Engineer: The surface this antibody Fv covers on its target, a FaeA-like protein, is made of short stretches of helix and the loops beside them.

The target sequence is: MSRCHQSTSTAAFVSIQSAMAHLERVVLKVLDEYPDGLTVDETCARAEYPRYSLQPRFTALKDRRVIRDTGLRRPNVSGRNAIVWRACHHDRREAQA

The starting binder is: VH: QVQLQESGPGLVKPSETLSLTCTVSGFDIKSYIGHWVRQAPGKGLEWLGVIDSDGDTAYNTPFTSRLTISVDTSKNQFSLKLSSVTAADTAVYYCAREDDTYFYHWGQGTLVTVSS VL: EIVLTQSPDFQSVTPKEKVTITCRASQSVGKELHWYQQKPDQSPKLLIKHISELVSGIPSRFSGSGSGTDFTLTINSLEAEDAATYYCQQTKKSPITFGQGTKLEIK

The predicted pose of the binder on its target:
């Protein structure tokens, strides 16, 4: 089952970004640059923000269906497998290709 | 509608543990990030630490050995314990909620005096 | 640790004058620079978030500017109620740090 908005158009993505809080935009910008997806730790490293700043934003973005769980897992800093997250608008790009 | 309120003893003896609680209303603490900040009389603001929505903490370097921040989600509270206090720990203690990195919501502050 | 140095430490100001307070960071803080006002016996009050974004309900005489390591809070026409201590804050890197404060008094 898709966890994204039914419309994942570029226009919808831009509209969502303009309405979002600052840190949610930071997360999405990083995930936009990495179509294969990133864990929370990988996102924090690339954005250069502490984990406590960005981690809560993933839940909010998932609940708003702007990002989704890829089903992939990669080890985080603690060694535990973490969710690999992906921005939903990449699904639209792939469907159009 | 969001309110934070510090509570705890206003007087603590040297070498004992300072213990404060921040009670939150108008939002669920599980969804937000809580900070502790203090201000010694006549001095500036000093960040003590943070607890995030997963219960993970980060502490300012001078406090790493003495500070514990915890959360009780059933009571919608987060707490601070500072052990081995001295007169230098006399300050107004604030709790605050982080909103997109900045601190918009603050408690009113509570003065804690460390004195015999 | 990122050190924030404010200037001046203290300023006595005539009403209606323009006041400028600077904050210099020891490292880049990106957009994570915020300004607070604190009056005696009160909690800090957020004025400006993310360098230049005026918080709802704050008078438009307050503004913020800057980038990288050099930031400025401006009060374009000082009012008597603006007598307070002002702090900059960075939230880019742990530990979160504040400037030492700038106290404004009315002449």
């Amino acid at each position: 089952m898709s966890r994204c908005h039914q419309s994942t158009s570029t226009a919808a993505f831009v509209s969502i970004q303009s309405a979002m809080a600052h840190l949610e935009r930071v997360v999405l910008k990083v995930l936009d640059e990495y179509p294969d997806g990133l864990t929370v730790d990988e996102t924090c490293a690339r954005a250069e923000y502490p984990r406590y700043s960005l981690q809560p934003r993933f839940t909010a973005l998932k609940d708003r269906r702007v990002i989704r769980d890829t089903g992939l897992r990669r080890p985080n800093v603690s060694g535990r497998n973490a969710i690999v997250w992906r921005a939903c608008h990449h699904d639209r790009r792939e469907a159009q290709a | 509608q969001v309110q934070l309120q510090e509570s705890g003893p206003g007087l603590v003896k040297p070498s004992e543990t300072l213990s404060l609680t921040c009670t939150v209303s108008g939002f669920d603490i599980k969804s937000y990030i809580g900070h502790w900040v203090r201000q010694a009389p006549g001095k500036g603001l000093e960040w003590l630490g943070v607890i995030d929505s997963d219960g993970d903490t980060a502490y300012n370097t001078p406090f790493t050995s003495r500070l514990t921040i915890s959360v009780d989600t059933s009571k919608n509270q987060f707490s601070l314990k500072l052990s081995s206090v001295t007169a230098a720990d006399t300050a107004v203690y604030y709790c605050a909620r982080e909103d997109d990195t900045y601190f918009y919501h603050w408690g009113q502050g509570t003065l804690v005096t460390v004195s015999s | 640790e990122i050190v924030l140095t404010q200037s001046p430490d203290f300023q006595s100001v005539t009403p209606k004058e323009k006041v400028t307070i600077t904050c210099r960071a020891s490292q880049s803080v990106g957009k994570e620079l915020h300004w607070y006002q604190q009056k005696p016996d009160q909690s800090p009050k957020l004025l400006i978030k993310h360098i230049s974004e005026l918080v709802s309900g704050i008078p438009s005489r307050f503004s913020g500017s800057g980038s990288g390591t050099d930031f400025t809070l401006t009060i374009n026409s000082l009012e008597a109620e603006d007598a307070a201590t002002y702090y900059c804050q960075q939230t880019k890197k742990s530990p979160i740090t504040f400037g030492q404060g700038t106290k404004l008094e009315i002449k």

Analyst: H: marks the binder's heavy chain and L: its light chain, while target residues have no prefix. Numbering is sequential along each chain. Structures and effects alike come from a computed assessment of the interface, with nothing measured in a lab. Each step is compared with the reference, the best design so far.

Engineer: Is the starting binder improved by changing H: valine 50 to isoleucine?

Analyst: It appears not; predicted binding worsens. Isoleucine adds a carbon to a branched, nonpolar side chain in CDR-H2. Neither version is placed reliably on the target, so contacts cannot explain the loss.

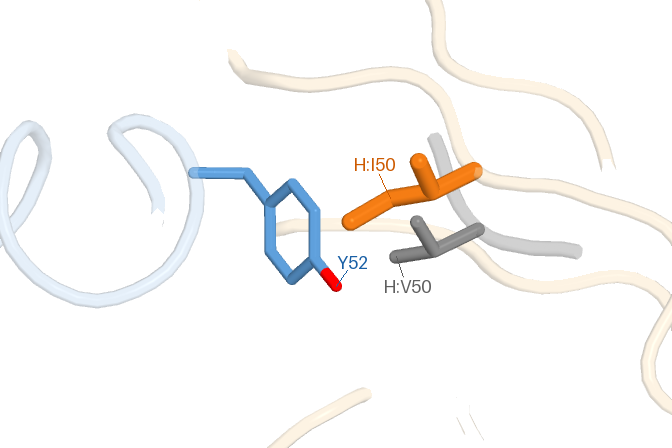
H: valine 50 to isoleucine, with the old side chain in gray, the new one in orange and target Tyr52 in blue. Throughout, dashed lines are the polar contacts of just the one model drawn; the text goes by what most predictions agree on, which may be fewer bonds.

Engineer: Determine whether binding rises after changing H: valine 50 to tyrosine.

Analyst: No, it is predicted to fall, again without a dependable pose. Both larger side chains do worse than valine, which suggests limited room here.

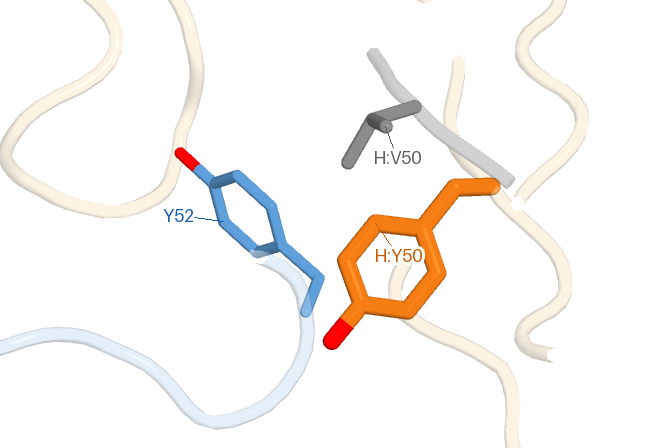
H: valine 50 to tyrosine, shown with target Tyr52.

Engineer: Does changing H: aspartate 54 to serine reduce the hold on the target?

Analyst: No, the modelled hold is about the same. This CDR-H2 position trades a negative charge for a small hydroxyl, but the placement is too uncertain to say what either touches. The reference keeps aspartate.

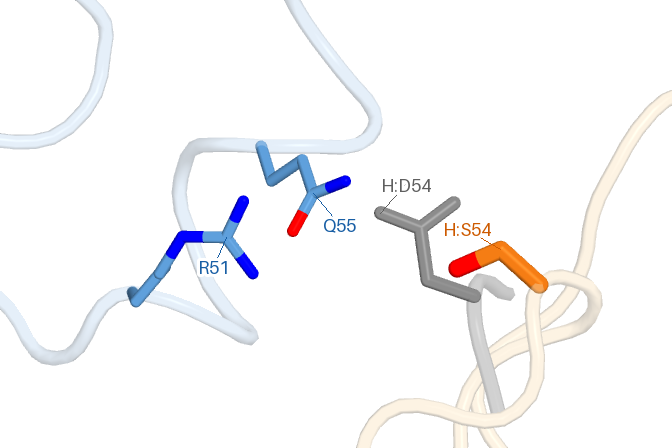
H: aspartate 54 to serine, with target Arg51 and Gln55.

Engineer: Is the binder improved by changing H: aspartate 100 to asparagine?

Analyst: It appears not; computed binding weakens. Asparagine keeps roughly the same shape in CDR-H3 but replaces the carboxylate with a neutral amide. The charge may matter, though neither design has a settled pose to show why.

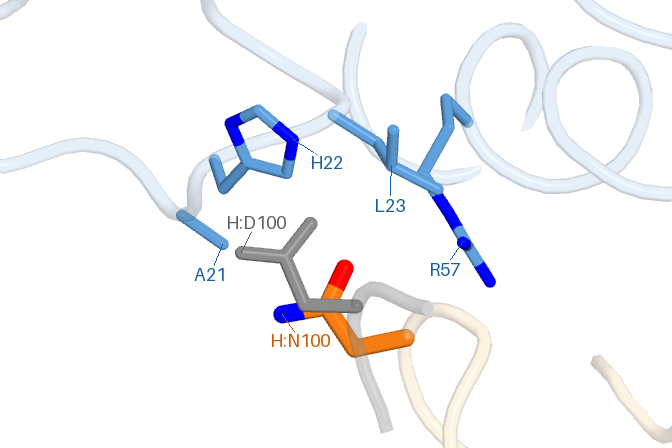
H: aspartate 100 to asparagine, with target Ala21, His22, Leu23 and Arg57.

Engineer: Does binding rise after changing H: aspartate 54 to glycine?

Analyst: No, the prediction stays flat, and the change is not kept. Glycine removes the side chain and frees the backbone. As with serine, the aspartate seems dispensable at this stage, when no contacts can be trusted.

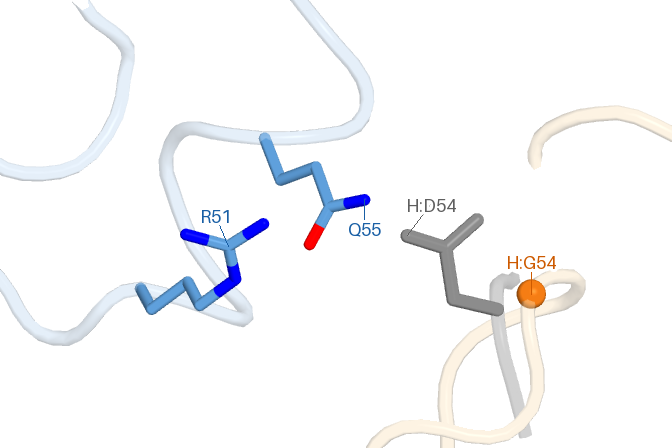
H: aspartate 54 to glycine, with target Arg51 and Gln55.

Engineer: Does changing L: histidine 50 to tyrosine loosen the hold?

Analyst: Yes, the predicted hold is reduced. Tyrosine puts a larger ring, tipped with a hydroxyl, into CDR-L2. With both binding arrangements uncertain, the cause remains open.

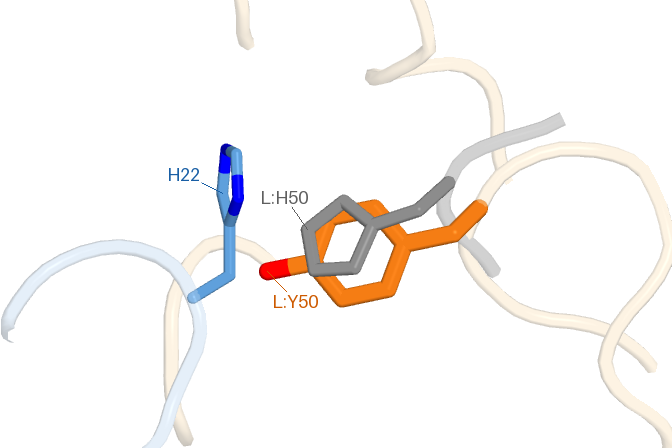
L: histidine 50 to tyrosine, shown with target His22.

Engineer: Is changing L: glutamate 32 to methionine an improvement?

Analyst: It appears not; modelled binding worsens. This CDR-L1 side chain stays long but loses its charge and most of its capacity for hydrogen bonding. A polar tip may be useful here, although no reliable pose supports that inference.

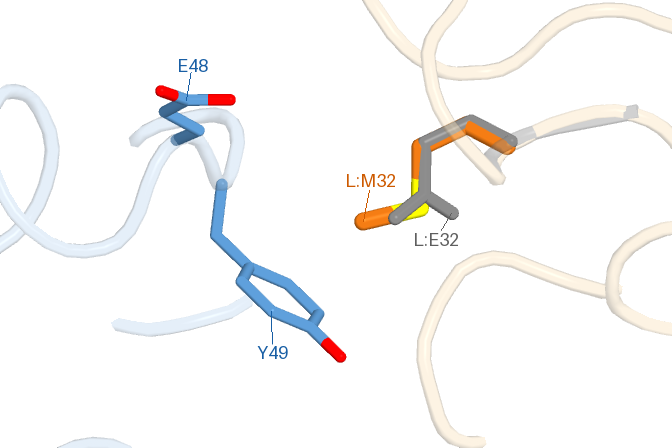
L: glutamate 32 to methionine, with the old binder laid onto the new pose and target Glu48 and Tyr49 drawn.

Engineer: Determine whether binding rises after changing L: lysine 92 to methionine.

Analyst: No, it falls in the prediction. Methionine resembles the flexible stem of this CDR-L3 lysine but lacks the charged amine, which may be what is missed. The contacts are unresolved, and the starting design remains the reference.

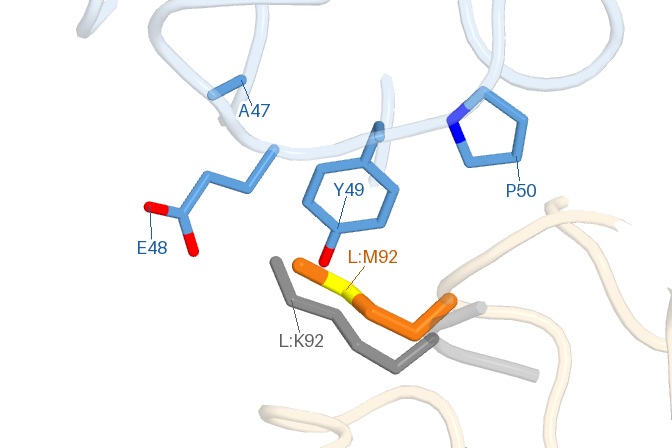
L: lysine 92 to methionine, with target Ala47, Glu48, Tyr49 and Pro50.

Engineer: Does changing H: serine 53 to threonine weaken the hold?

Analyst: No, the predicted hold becomes firmer. The serine version has no dependable placement, whereas H:Thr53 in CDR-H2 forms a hydrogen bond with target Gln55 and rests against Pro56. Threonine keeps the hydroxyl and adds a methyl group, which plausibly suits a polar amide next to a nonpolar proline ring. This design becomes the reference.

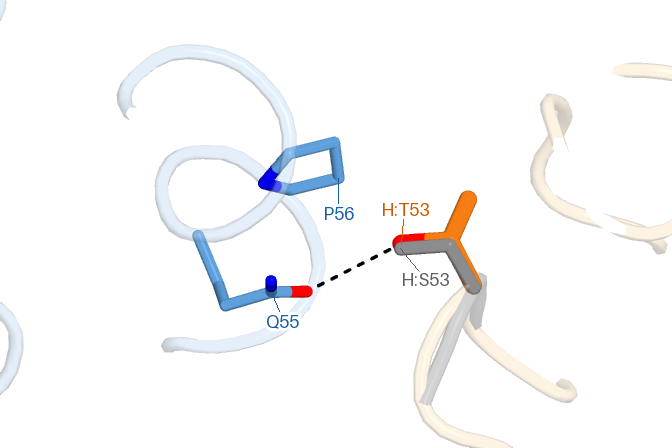
H: serine 53 to threonine, with target Gln55 and Pro56.

Engineer: Is this reference improved by changing H: valine 50 to glycine?

Analyst: It appears not; predicted binding is far worse. H:Val50 lies against target Tyr52, and with glycine the binder loses its defined pose. Since isoleucine and tyrosine also do worse in the starting design, valine seems large enough to support the target's ring without crowding it.

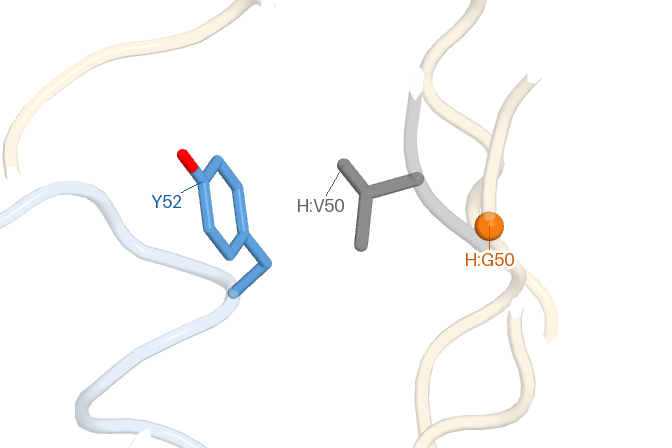
H: valine 50 to glycine, shown with target Tyr52.

Engineer: Does binding rise after changing H: isoleucine 33 to asparagine?

Analyst: Yes, computed binding rises greatly. In CDR-H1, H:Ile33 leans on target Pro56, while H:Asn33 makes a hydrogen bond to the backbone of Tyr52. Elsewhere, L:Ser94 gains contact with that same tyrosine. An amide can pair with backbone groups as a hydrocarbon cannot, which may seat both chains better around Tyr52. The new reference carries H:Asn33 along with H:Thr53.

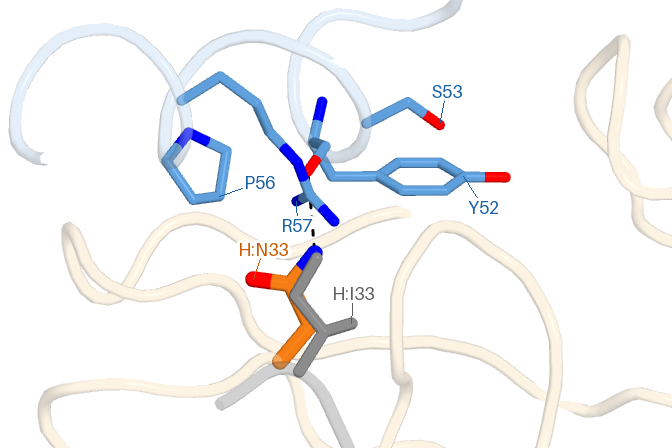
H: isoleucine 33 to asparagine, with target Tyr52, Ser53, Pro56 and Arg57.

Engineer: Does changing L: threonine 91 to glycine reduce the hold?

Analyst: No, the expected hold is essentially unaffected. This CDR-L3 residue only grazes target Ser53 in either form, so its side chain probably contributes little. Threonine stays.

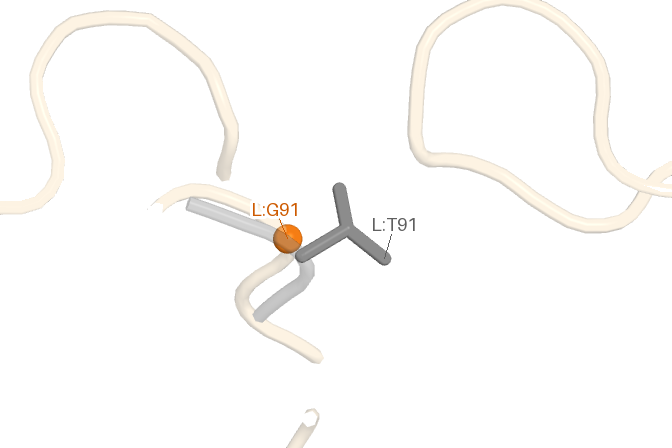
L: threonine 91 to glycine, with no target residue near enough to be drawn.

Engineer: Is the binder improved by changing L: histidine 50 to phenylalanine?

Analyst: It appears not; the prediction hardly moves, and histidine is retained. Either ring sits against target His22, so a flat surface may matter more than the ring nitrogens. Tyrosine's poorer result could reflect its extra hydroxyl, though that comparison comes from the starting design.

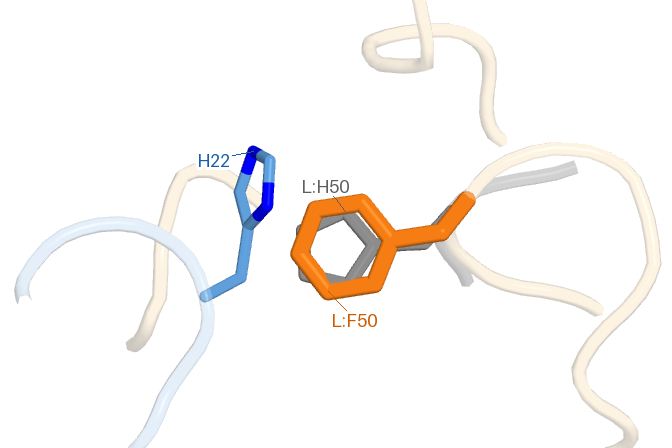
L: histidine 50 to phenylalanine, shown with target His22.

Engineer: Determine whether binding rises after changing L: lysine 31 to histidine.

Analyst: No, modelled binding stays level. L:Lys31 in CDR-L1 touches target His22, while histidine finds no consistent partner. That contact appears to be worth little, and the reference is unchanged.

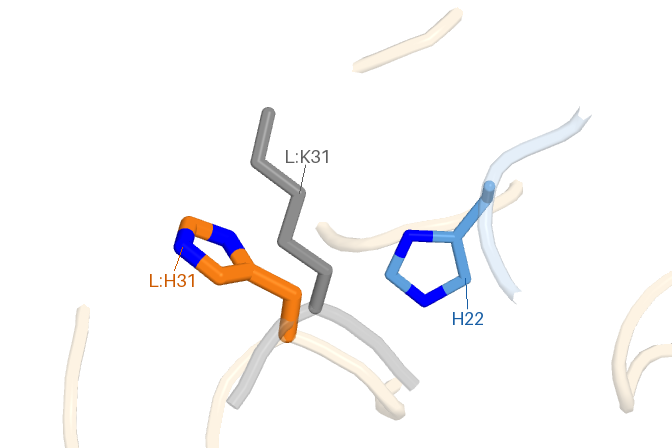
L: lysine 31 to histidine, shown with target His22.

Engineer: Does changing L: serine 94 to tryptophan loosen the hold?

Analyst: Yes, the predicted hold drops sharply. L:Ser94 in CDR-L3 fits against target Tyr52, and the tryptophan variant cannot be placed with confidence. Its bulky double ring probably needs more space than this close approach allows.

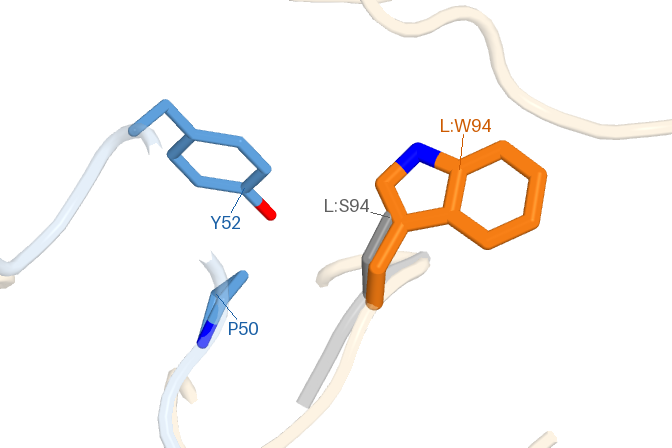
L: serine 94 to tryptophan, with target Pro50 and Tyr52.

Engineer: Is changing H: asparagine 33 to tyrosine an improvement?

Analyst: It appears not; computed binding is much worse. Asparagine bonds to the backbone of target Tyr52, whereas tyrosine leaves the whole pose in doubt. Its hydroxyl can form hydrogen bonds, but sits at the far end of a rigid ring. Taken with isoleucine, this suggests the position needs to be both compact and polar.

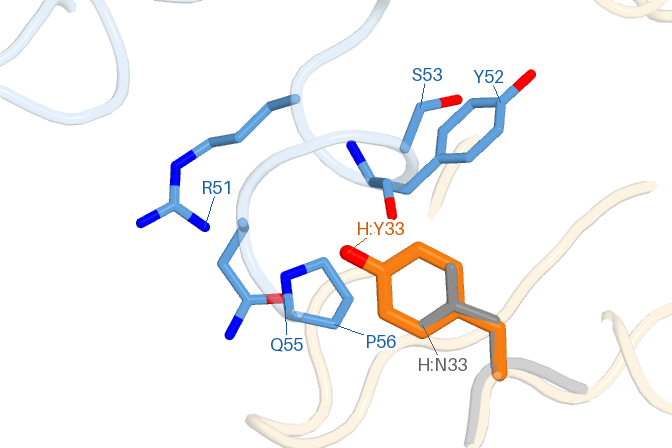
H: asparagine 33 to tyrosine, with the variant laid onto the earlier design's pose beside target Arg51, Tyr52, Ser53, Gln55 and Pro56.

Engineer: Does binding rise after changing H: aspartate 52 to tyrosine?

Analyst: No, it is predicted to fall steeply. H:Asp52 in CDR-H2 presses against target Tyr52, and the variant has no settled position on the target. The added ring may crowd that tyrosine, and losing a negative charge near Arg51 may also hurt. This step cannot separate the two.

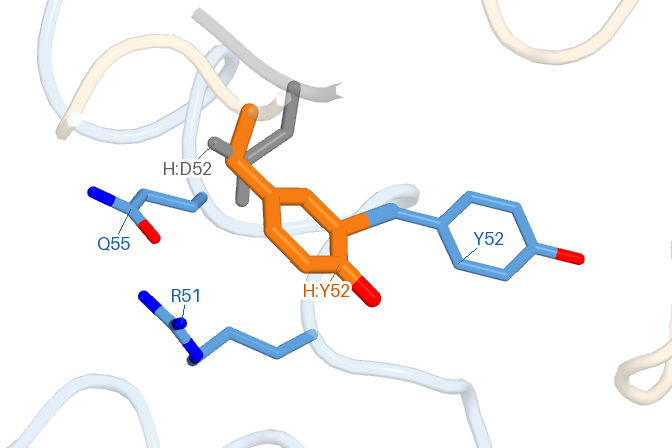
H: aspartate 52 to tyrosine, with target Arg51, Tyr52 and Gln55.

Engineer: Does changing H: threonine 101 to glycine weaken the hold?

Analyst: No, the modelled hold becomes firmer. H:Thr101 in CDR-H3 rests on target Leu23, while glycine only brushes Leu23 and Arg57. However, H:Asp100 gains contact with Ala21, and L:Ile96 with Tyr52. A smaller, more flexible residue may let the surrounding loops settle closer, outweighing the local loss. The change joins the reference.

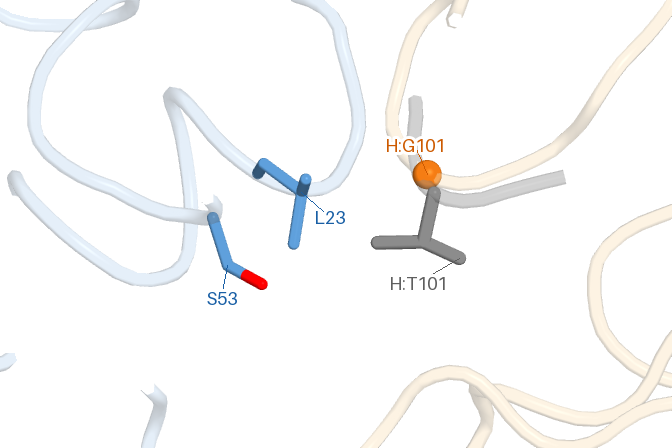
H: threonine 101 to glycine, with target Leu23 and Ser53.

Engineer: Which design is best overall?

Analyst: The one combining H: serine 53 to threonine, H: isoleucine 33 to asparagine and H: threonine 101 to glycine. It is predicted to bind far better than the start, and its interface is modelled with confidence.

Its sequence is: VH: QVQLQESGPGLVKPSETLSLTCTVSGFDIKSYNGHWVRQAPGKGLEWLGVIDTDGDTAYNTPFTSRLTISVDTSKNQFSLKLSSVTAADTAVYYCAREDDGYFYHWGQGTLVTVSS VL: EIVLTQSPDFQSVTPKEKVTITCRASQSVGKELHWYQQKPDQSPKLLIKHISELVSGIPSRFSGSGSGTDFTLTINSLEAEDAATYYCQQTKKSPITFGQGTKLEIK

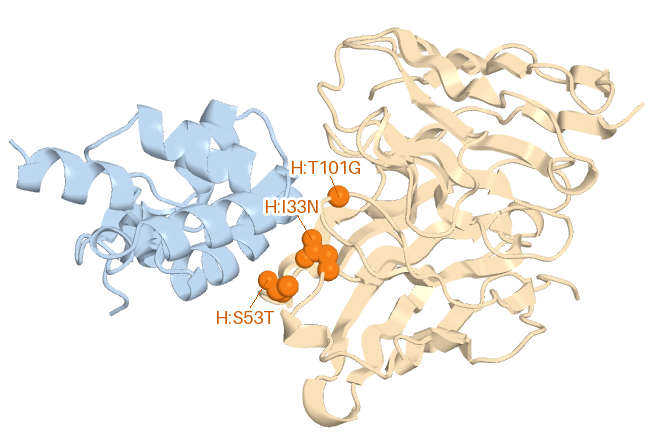
The whole final complex, with the target in pale blue, the binder in pale orange and the side chains that differ from the start as orange spheres.

Engineer: What does this target want from a binder?

Analyst: The predictions favor small and medium side chains around target Tyr52. H:Val50, H:Asp52, H:Ala58, L:Ser94 and L:Ile96 surround it, while the short amide of H:Asn33 bonds to its backbone. Nearby, H:Thr53 offers both polar and nonpolar character to Gln55 and Pro56.

Acidic residues meet the target's arginines in the final model. H:Asp52, H:Asp54 and H:Asp56 form salt bridges with Arg51, and H:Glu98 with Arg57. They need not all be essential: replacing H:Asp54 makes little difference in the starting design, and no step tests H:Asp56 or H:Glu98.

Across the rest of the site, the predictions favor keeping the hydrogen bonding groups. H:Asp100 bonds to the backbone of His22 and Leu23, L:Glu32 to His22 and Tyr49, and L:Lys92 to the backbone of Glu48. A modest ring such as L:His50 suits His22, and H:Gly101 does better than threonine beside Leu23.

The predictions argue against swapping H:Asp100 for an amide, or L:Glu32 or L:Lys92 for methionine, and against enlarging H:Val50. They weigh most heavily against removing that valine's side chain, or putting large aromatics in place of H:Asn33, H:Asp52 or L:Ser94, where the binder appears to need a close fit around the target's own tyrosine.